# Antibody substitutions against a DUF6233 domain-containing protein

The target is a DUF6233 domain-containing protein from Streptomyces niveus.

Target sequence: MPRDPRIRLEQLRFLYNIQLHHLRQTEHWIRVAEERVAEADSLKPPPPPQWGYSHARGDKPPTVHTWDCGMSGPKKPLTRDQALRALTVDQIPPCVYCTPDRDLGVLE

Starting antibody Fv, numbered sequentially along each chain: VH: EVQLVESGGGLVQPGRSLRLSCAASGFTLEDSTNHWARQVPGKGLEWVSGINFDGIWEEYADSVKGRFAMSRDNAKNSLYLEMNSLRTEDTALYYCAKRSRIRPGGRRIIEEVWGQGTTVTVSS VL: DIQMTQSPSSLSASVGDRVTITCRASQSIKNYLSWYQQKPGKAPKLLINSTSNLQSGVPPWFSGSGSGTDFTLTISSLQPEDFATYYCQQGYLFPRTFGQGTKVEIK

The predicted pose of the binder on its target:
Amino acid sequence: MPRDPRIRLEQLRFLYNIQLHHLRQTEHWIRVAEERVAEADSLKPPPPPQWGYSHARGDKPPTVHTWDCGMSGPKKPLTRDQALRALTVDQIPPCVYCTPDRDLGVLE
Amino acid sequence: EVQLVESGGGLVQPGRSLRLSCAASGFTLEDSTNHWARQVPGKGLEWVSGINFDGIWEEYADSVKGRFAMSRDNAKNSLYLEMNSLRTEDTALYYCAKRSRIRPGGRRIIEEVWGQGTTVTVSS
Amino acid sequence: DIQMTQSPSSLSASVGDRVTITCRASQSIKNYLSWYQQKPGKAPKLLINSTSNLQSGVPPWFSGSGSGTDFTLTISSLQPEDFATYYCQQGYLFPRTFGQGTKVEIK
């Protein structure tokens, strides 16, 4: 039986167009999903801060605290990663009263 | 290869301004804490200023506070020191440096990289 | 500001000698003390962080000790590549401050 190469080419072109349609539809669904994730994230209340940074004052060093520390005075909120980097890379001392280094697992 | 390269030094008159640049290569600045230090040739080191990776703190030596301003441009992977109202005592070799945490392996290993410096001479 | 005082200002030593450099802070800096090495014409290099933590690539004959106000850098067996100037730096308060340096010269 002779195989007509034009039929094969037409079949491959048809398949290509179907696959391209499915790809475009998947791209559309990804964009919709990304928008829904962004919308959901914008509607969440921000989590309460868990950590804080107090600036140096007089002879007191800059210090990392738990957010609820009663000994800190004014402090800037920190995420967990910011608190870890402050204690390790920046070598900012932990507060001796609220012991954020213990809670973060950075003790020796 | 990880490098920091300072530039923008030169001879300037007292009261003038100069901007130092520090270009990073082989890594990105946005995950590091950065500082400037200076050294009069044949003398000791002086810490000038520092900024942490996300702007939580920015600090200056008392001798330069109010005159110098440090900044980062993450798009250009560069660190800057704006020096205003320059004085003869600001004459020095200026180094930039970065400090970051090495992963994995824990919190004790700190990577600190220094550039080779750029000379600032403040003279009439 | 916290003043850092190094002793001695300079010393002469032979290869193989044990070398001790001290650093005193004007107030307690707990363990927030770093040691730097600087060779002529080169940038400083961090050797020791947090009093006793050797940095990657630092030879094992370097060690640090101390706490509070008094700190020591020890080179247990001085090598030809260790002739340099050494600085301590406190990292407890801003601004950070360096000691005045200790020059280690060949005898």
């Amino acid at each position: 039986m002779p195989r007509d190469p034009r039929i094969r080419l037409e079949q491959l072109r048809f398949l290509y167009n179907i696959q391209l349609h499915h790809l475009r539809q998947t791209e559309h669904w990804i964009r919709v999903a990304e928008e829904r994730v962004a919308e959901a994230d914008s509607l969440k209340p921000p989590p309460p801060p868990q950590w804080g940074y107090s600036h140096a004052r007089g002879d007191k060093p800059p210090t990392v605290h738990t957010w609820d520390c009663g000994m800190s005075g004014p402090k800037k909120p920190l995420t967990r990663d910011q608190a870890l980097r402050a204690l390790t890379v920046d070598q900012i001392p932990p507060c001796v009263y609220c012991t954020p280094d213990r809670d973060l697992g950075v003790l020796e | 290869e990880v490098q920091l390269v300072e530039s923008g030094g030169g001879l300037v008159q007292p009261g003038r301004s100069l901007r130092l640049s520090c270009a990073a290569s082989g890594f990105t600045l946005e995950d590091s804490t950065n500082h400037w230090a200076r050294q009069v040739p044949g003398k000791g080191l002086e810490w000038v200023s520092g900024i942490n990776f996300d702007g939580i703190w920015e600090e200056y030596a008392d001798s330069v506070k109010g005159r110098f301003a440090m900044s980062r441009d993450n798009a250009k992977n560069s660190l800057y020191l704006e020096m205003n109202s320059l004085r003869t005592e600001d004459t020095a070799l200026y180094y930039c440096a970065k400090r970051s945490r090495i992963r994995p392996g824990g919190r004790r290993i700190i990577e600190e990289v220094w550039g080779q410096g750029t000379t600032v001479t403040v003279s009439s | 500001d916290i003043q850092m005082t190094q002793s001695p200002s300079s010393l002469s030593a032979s290869v193989g000698d044990r070398v001790t450099i001290t650093c005193r802070a004007s107030q307690s800096i707990k363990n927030y003390l770093s040691w730097y090495q600087q060779k002529p014409g080169k940038a400083p290099k961090l050797l020791i962080n947090s009093t006793s933590n050797l940095q990657s690539g630092v030879p094992p004959w370097f060690s640090g000790s101390g706490s509070g106000t008094d700190f020591t850098l020890t080179i247990s067996s001085l090598q030809p590549e260790d002739f340099a100037t050494y600085y301590c730096q406190q990292g407890y308060l801003f601004p950070r401050t360096f000691g005045q340096g200790t020059k280690v010269e060949i005898k």

All structures and effects here come from computation, not experiment.

## Mutant 1

What do VH Asn52 to Tyr and VL Ser34 to Ala do to the starting design?

Predicted affinity is lower, so the start remains the baseline. Tyr52 rests against target Asp90, which asparagine only grazes, and Ala34 loses a faint contact with target Gln91. The bulkier ring may disturb CDR-H2, where VH Phe53 gains contacts but Asp54 and Ile56 lose some.

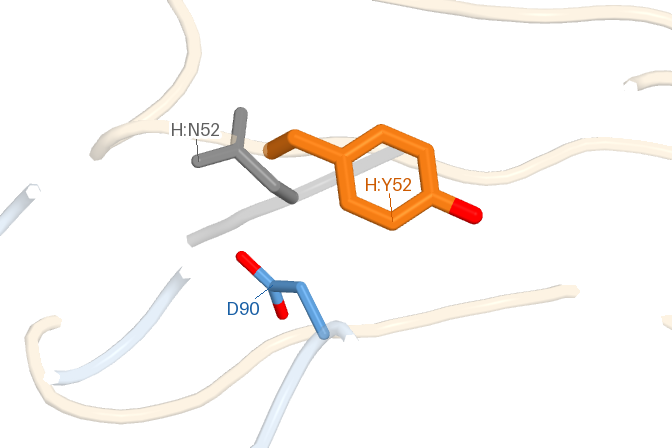
VH Asn52 to Tyr beside target Asp90, with the old side chain gray, the new orange and the target blue. Each close-up shows one of several predicted models, with close polar atoms joined by dashes; only those that persist from model to model count as bonds in the text.

## Mutant 2

How do VH Phe53 to Ser and VL Tyr92 to Gln fare?

The modelled interface deteriorates sharply, with no reliable pose. In the baseline, Phe53 lies against target Arg85, and Tyr92 against target Pro61 and Pro93. Smaller polar side chains probably cannot replace these aromatic surfaces.

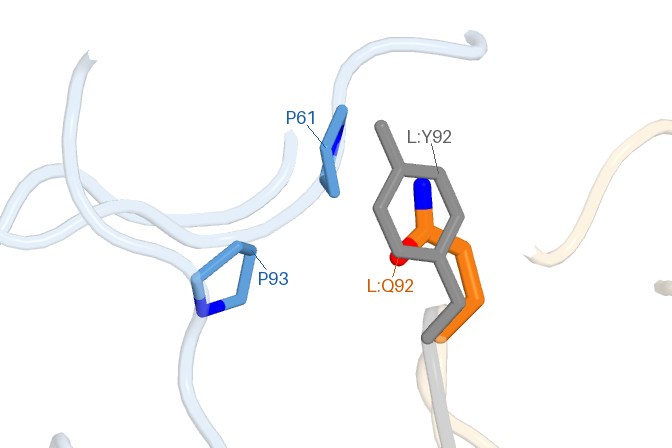
VL Tyr92 to Gln with target Pro61 and Pro93.

## Mutant 3

What follows from VH Arg99 to Gly and VL Leu93 to Lys?

Predicted affinity is far lower, and the antibody's placement is uncertain. Arg99 ordinarily touches target Val89 and hydrogen-bonds to Gln91, while Leu93 covers target Pro61. Glycine may loosen CDR-H3, or charged lysine may suit the proline poorly.

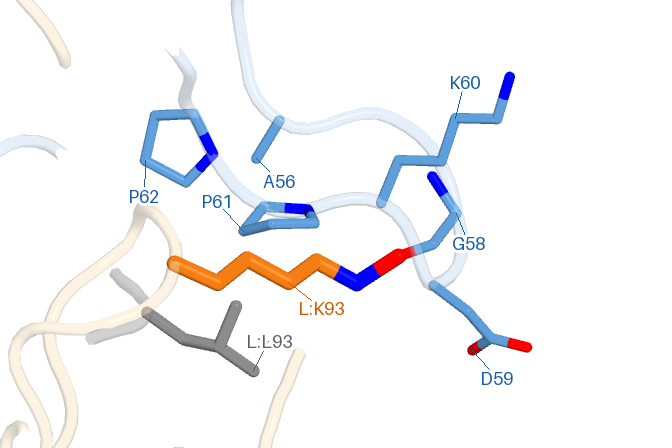
VL Leu93 to Lys near target Lys60, Pro61 and Pro62.

## Mutant 4

What happens with VH Ile56 to Gln and VL Tyr32 to Ile?

The modelled interface deteriorates greatly, leaving no trustworthy pose. Baseline Ile56 nestles against target Tyr53, Leu78 and Gln82, and Tyr32 against target Gln91 and Pro93. Lost nonpolar packing at either patch could be responsible.

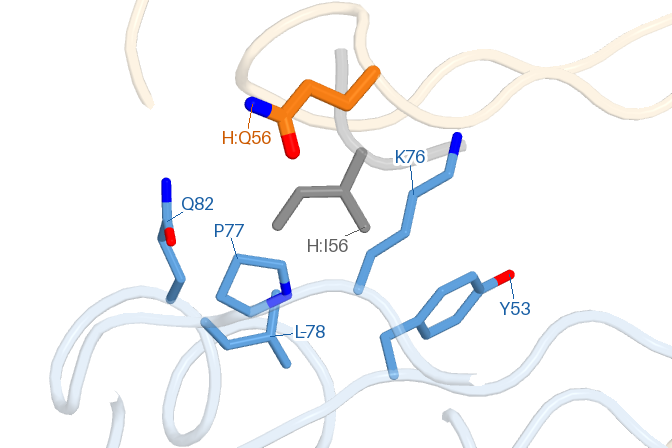
VH Ile56 to Gln among target Tyr53, Leu78 and Gln82.

## Mutant 5

How do VH Asp54 to Ser and VL Tyr32 to Gly compare with the baseline?

They give much lower predicted affinity and no dependable pose. Serine may not reach target Gln82, Asp54's hydrogen-bond partner, while glycine removes the whole ring that meets target Gln91 and Pro93.

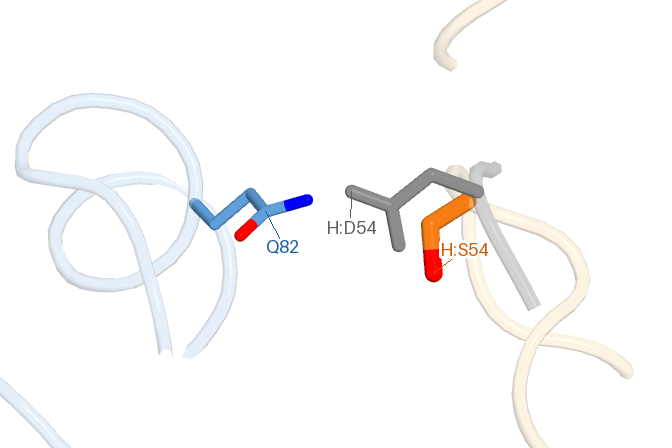
VH Asp54 to Ser near target Gln82, with the mutant laid onto the earlier pose.

## Mutant 6

What is the effect of VH Asp54 to Gly and VH Gly106 to Arg?

Predicted affinity is higher, and both substitutions enter the baseline. Gly54 gives up target Gln82. Position 106 in CDR-H3, previously without a steady partner, now touches target Leu84, Gly105 and Val106 and hydrogen-bonds to the backbones of Leu104 and Leu107. This wider footprint plausibly outweighs both that loss and the like charge of nearby target Arg80.

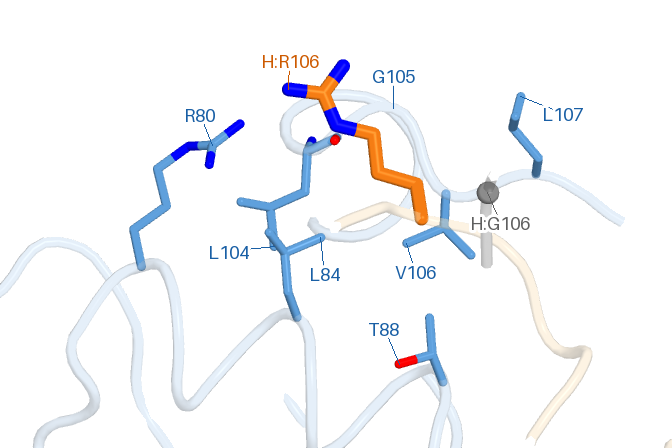
VH Gly106 to Arg near target Arg80, Leu84 and Leu104 through Leu107, with the old binder laid onto the new pose.

## Mutant 7

Where do VH Trp57 to His and VH Arg106 to Tyr lead?

The modelled interface deteriorates severely. His57 keeps tryptophan's contact with target Tyr53 but loses its packing and hydrogen bond with Asp90. Tyr106 replaces arginine's network with packing on target Leu107 alone. The pose shifts, and VH Asn52 also loses its bond to target Asp90.

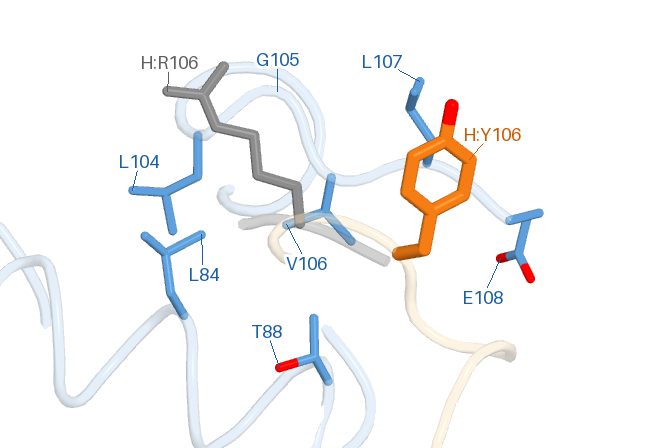
VH Arg106 to Tyr near target Leu84, Val106 and Leu107.

## Mutant 8

What comes of VH Phe53 to Ile and VL Asn31 to His?

Predicted affinity is lower. Phe53 in this baseline touches target Gln82 and Arg85, whereas isoleucine keeps only Arg85, suggesting that a broad ring fits better. Neither VL residue at 31 has a steady contact. Elsewhere, VH Arg106 loses part of its network.

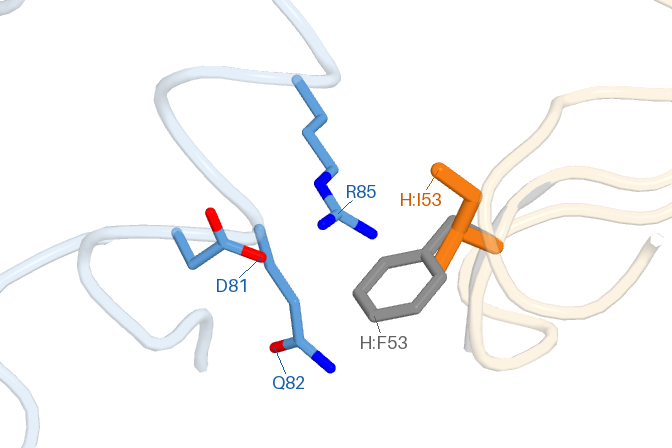
VH Phe53 to Ile beside target Asp81, Gln82 and Arg85.

## Mutant 9

What about VH Phe53 to Leu with VH Arg99 to Lys?

The modelled interface deteriorates. Leu53 loses the ring's contacts with target Gln82 and Arg85. Lys99 only brushes target Val89, without arginine's hydrogen bonds to that backbone and to Gln91. Preserving hydrophobicity and charge seems insufficient for this pair.

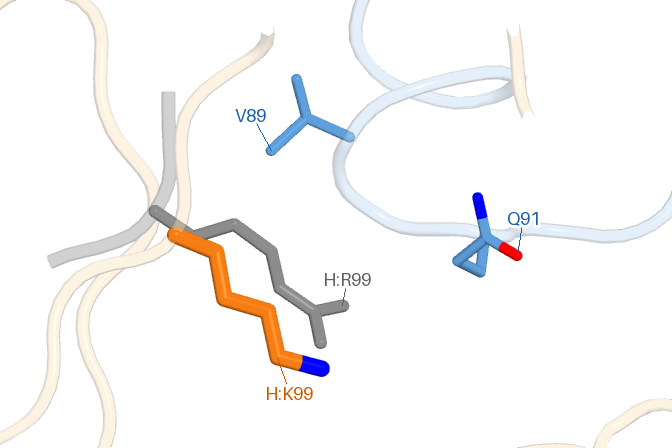
VH Arg99 to Lys beside target Val89 and Gln91.

## Mutant 10

How does the baseline respond to VL Gly91 to Thr and VL Leu93 to Met?

The modelled interface improves, and both CDR-L3 substitutions are kept. Threonine adds packing and a hydrogen bond to target Gln91, which glycine scarcely reaches. Flexible methionine retains leucine's contact with target Pro61 and extends to Lys60. These gains apparently outweigh losses elsewhere, including the bond from VL Ser50 to target Gln91.

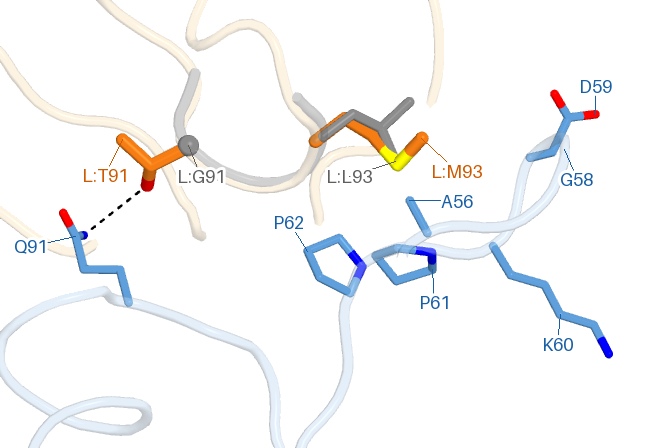
VL Gly91 to Thr and Leu93 to Met near target Lys60, Pro61 and Gln91, with the old binder laid onto the new pose.

## Mutant 11

What do VH Ser100 to Pro and VH Arg106 to Lys bring?

Predicted affinity is far lower. Pro100, like serine, merely grazes target Val89, but may constrain CDR-H3. Lys106 keeps none of arginine's contacts around target Leu84 and Leu107, hinting that positive charge alone is not enough.

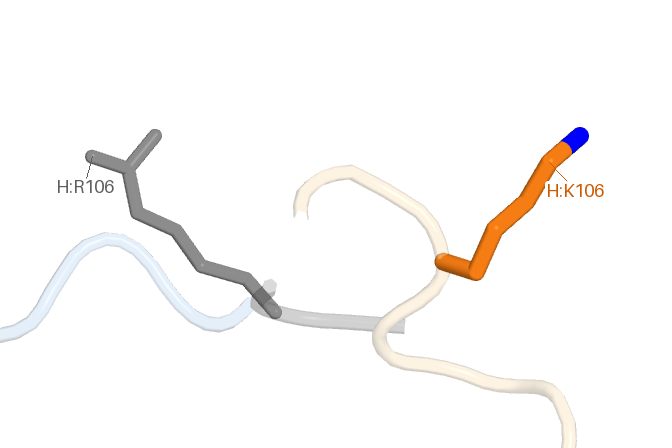
VH Arg106 to Lys, with the old binder laid onto the new pose and no target residue close enough to draw.

## Mutant 12

How do VL Tyr32 to Trp and VL Ser34 to Gly turn out?

The result is lower predicted affinity. Trp32 adds target Pro94 to tyrosine's partners, Gln91 and Pro93, while Gly34 loses a marginal contact with target Gln91. VL Asn49 and Thr91 both lose hydrogen bonds to that glutamine, which may cost more than the added packing returns.

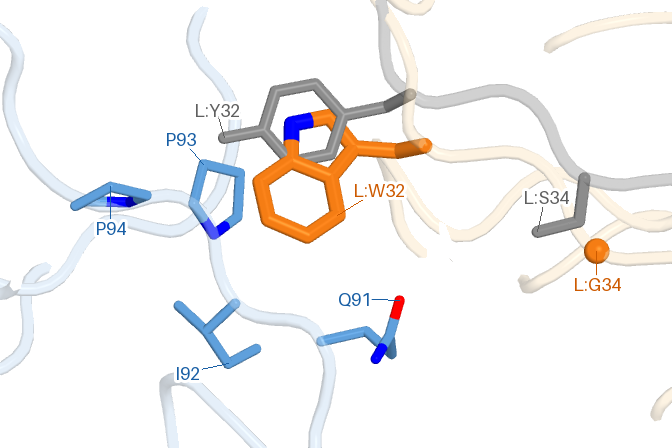
VL Tyr32 to Trp and Ser34 to Gly beside target Gln91 through Pro94.

## Mutant 13

What results from VH Asn52 to Leu and VH Arg99 to Glu?

The modelled interface deteriorates steeply, and no credible pose emerges. Leucine cannot reproduce Asn52's hydrogen bond to target Asp90. Glutamate replaces a donor to target Val89 and Gln91 with a negative charge that Asp90 might repel.

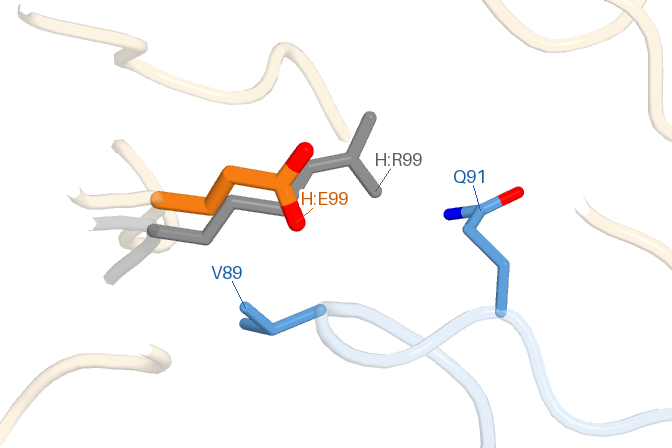
VH Arg99 to Glu with target Val89 and Gln91.

## Mutant 14

What if VH Arg99 to Leu accompanies VL Ser34 to Thr?

Predicted affinity is about unchanged, and the baseline stays. Leu99 trades hydrogen bonds to target Val89 and Gln91 for one from its backbone to target Arg85. Thr34, like serine, hardly meets target Gln91, and VL Asn49 loses its bond there. Arg99 thus appears replaceable in this setting.

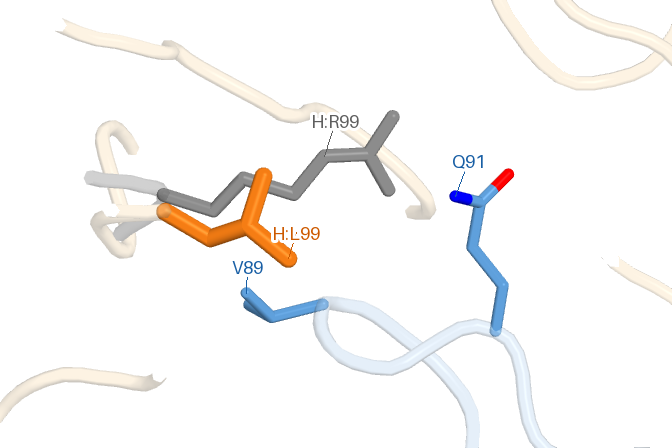
VH Arg99 to Leu near target Val89 and Gln91.

## Mutant 15

How do VL Tyr32 to Phe and VL Phe94 to Ile perform?

Predicted affinity is much lower. Phe32 preserves packing against target Gln91 and Pro93, while Ile94 keeps target Pro62 but loses Ile92. Hydrogen bonds from VH Asn52 and Trp57 to target Asp90, and from VL Thr91 to target Gln91, also vanish, suggesting a wider disturbance.

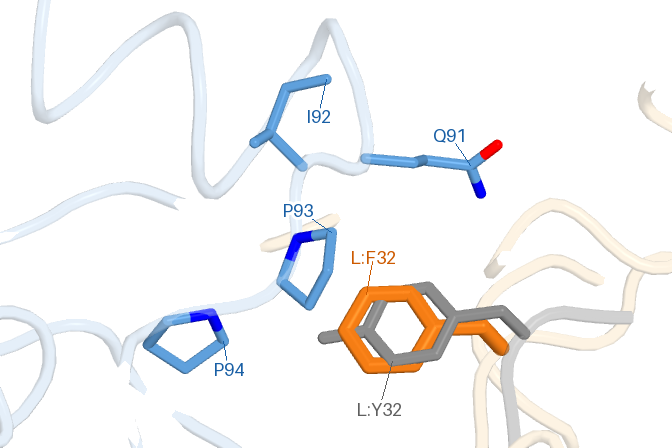
VL Tyr32 to Phe alongside target Gln91 through Pro94.

## Mutant 16

What changes with VL Ser50 to Tyr and VL Asn53 to Phe?

The modelled interface improves, and both CDR-L2 substitutions join the baseline. Phe53 lies against target Glu108, which asparagine only skims, while position 50 still just brushes target Gln91. Some benefit may be indirect: VH Gly105 and Arg107 gain backbone hydrogen bonds to target Leu107 and Gln91, respectively, although VH Arg99 loses its bonds.

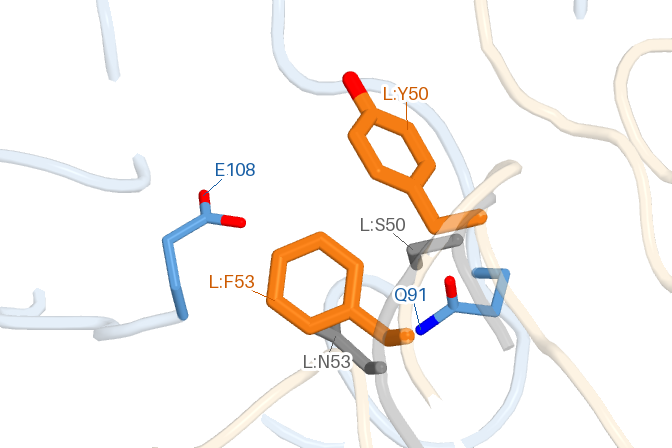
VL Ser50 to Tyr and Asn53 to Phe with target Gln91 and Glu108.

## Mutant 17

What effect do VH Ser32 to Arg and VH Arg99 to Tyr have?

Predicted affinity is lower. Position 32 remains barely in reach of target Arg85, while Tyr99 turns a faint contact with target Val89 into packing. VH Arg101 loses its salt bridge to target Asp81, a possible cause of the decline.

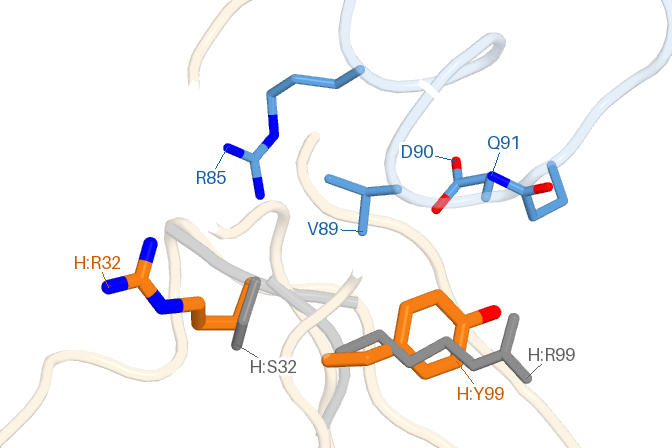
VH Ser32 to Arg and Arg99 to Tyr near target Arg85, Val89 and Gln91.

## What does this target want from a binder?

Mutant 16 is the best design, with far higher predicted affinity than the start. It carries VH Asp54 to Gly and Gly106 to Arg, plus VL Ser50 to Tyr, Asn53 to Phe, Gly91 to Thr and Leu93 to Met.

Final sequence: VH: EVQLVESGGGLVQPGRSLRLSCAASGFTLEDSTNHWARQVPGKGLEWVSGINFGGIWEEYADSVKGRFAMSRDNAKNSLYLEMNSLRTEDTALYYCAKRSRIRPGRRRIIEEVWGQGTTVTVSS VL: DIQMTQSPSSLSASVGDRVTITCRASQSIKNYLSWYQQKPGKAPKLLINYTSFLQSGVPPWFSGSGSGTDFTLTISSLQPEDFATYYCQQTYMFPRTFGQGTKVEIK

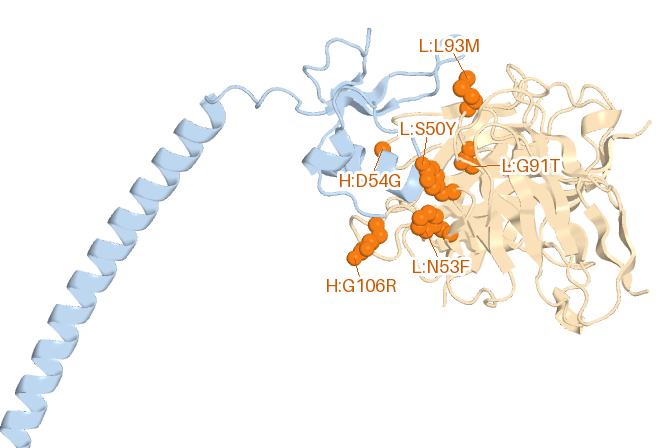
The final complex, with the target pale blue, the binder pale orange and side chains that differ from the start as orange spheres.

Because substitutions come in pairs, individual preferences are inferences. The predictions favor hydrogen-bond donors around target Asp90 (VH Thr33, Asn52 and Trp57, VL Arg96) and target Gln91 (VL Asn49, VH Arg108). They favor aromatic VL Tyr32, Tyr92 and Phe94, with flexible Met93, over target Pro61, Pro62 and Pro93. Nonpolar VH Phe53 and Ile56 cover target Arg85, Tyr53 and Leu78.

They also favor an arginine-rich CDR-H3. VH Arg101 pairs with target Asp81, while VH Arg106 through Arg108 engage the target's tail at Asp101, Leu107 and Glu108, joined by the ring of VL Phe53.

VH positions 54 and 99 appear more tolerant, though most pairs involving 99 fare worse. The predictions argue against shrinking the contacting aromatics, replacing VH Arg106 with lysine or tyrosine, and adding bulk at the expense of existing hydrogen bonds or salt bridges.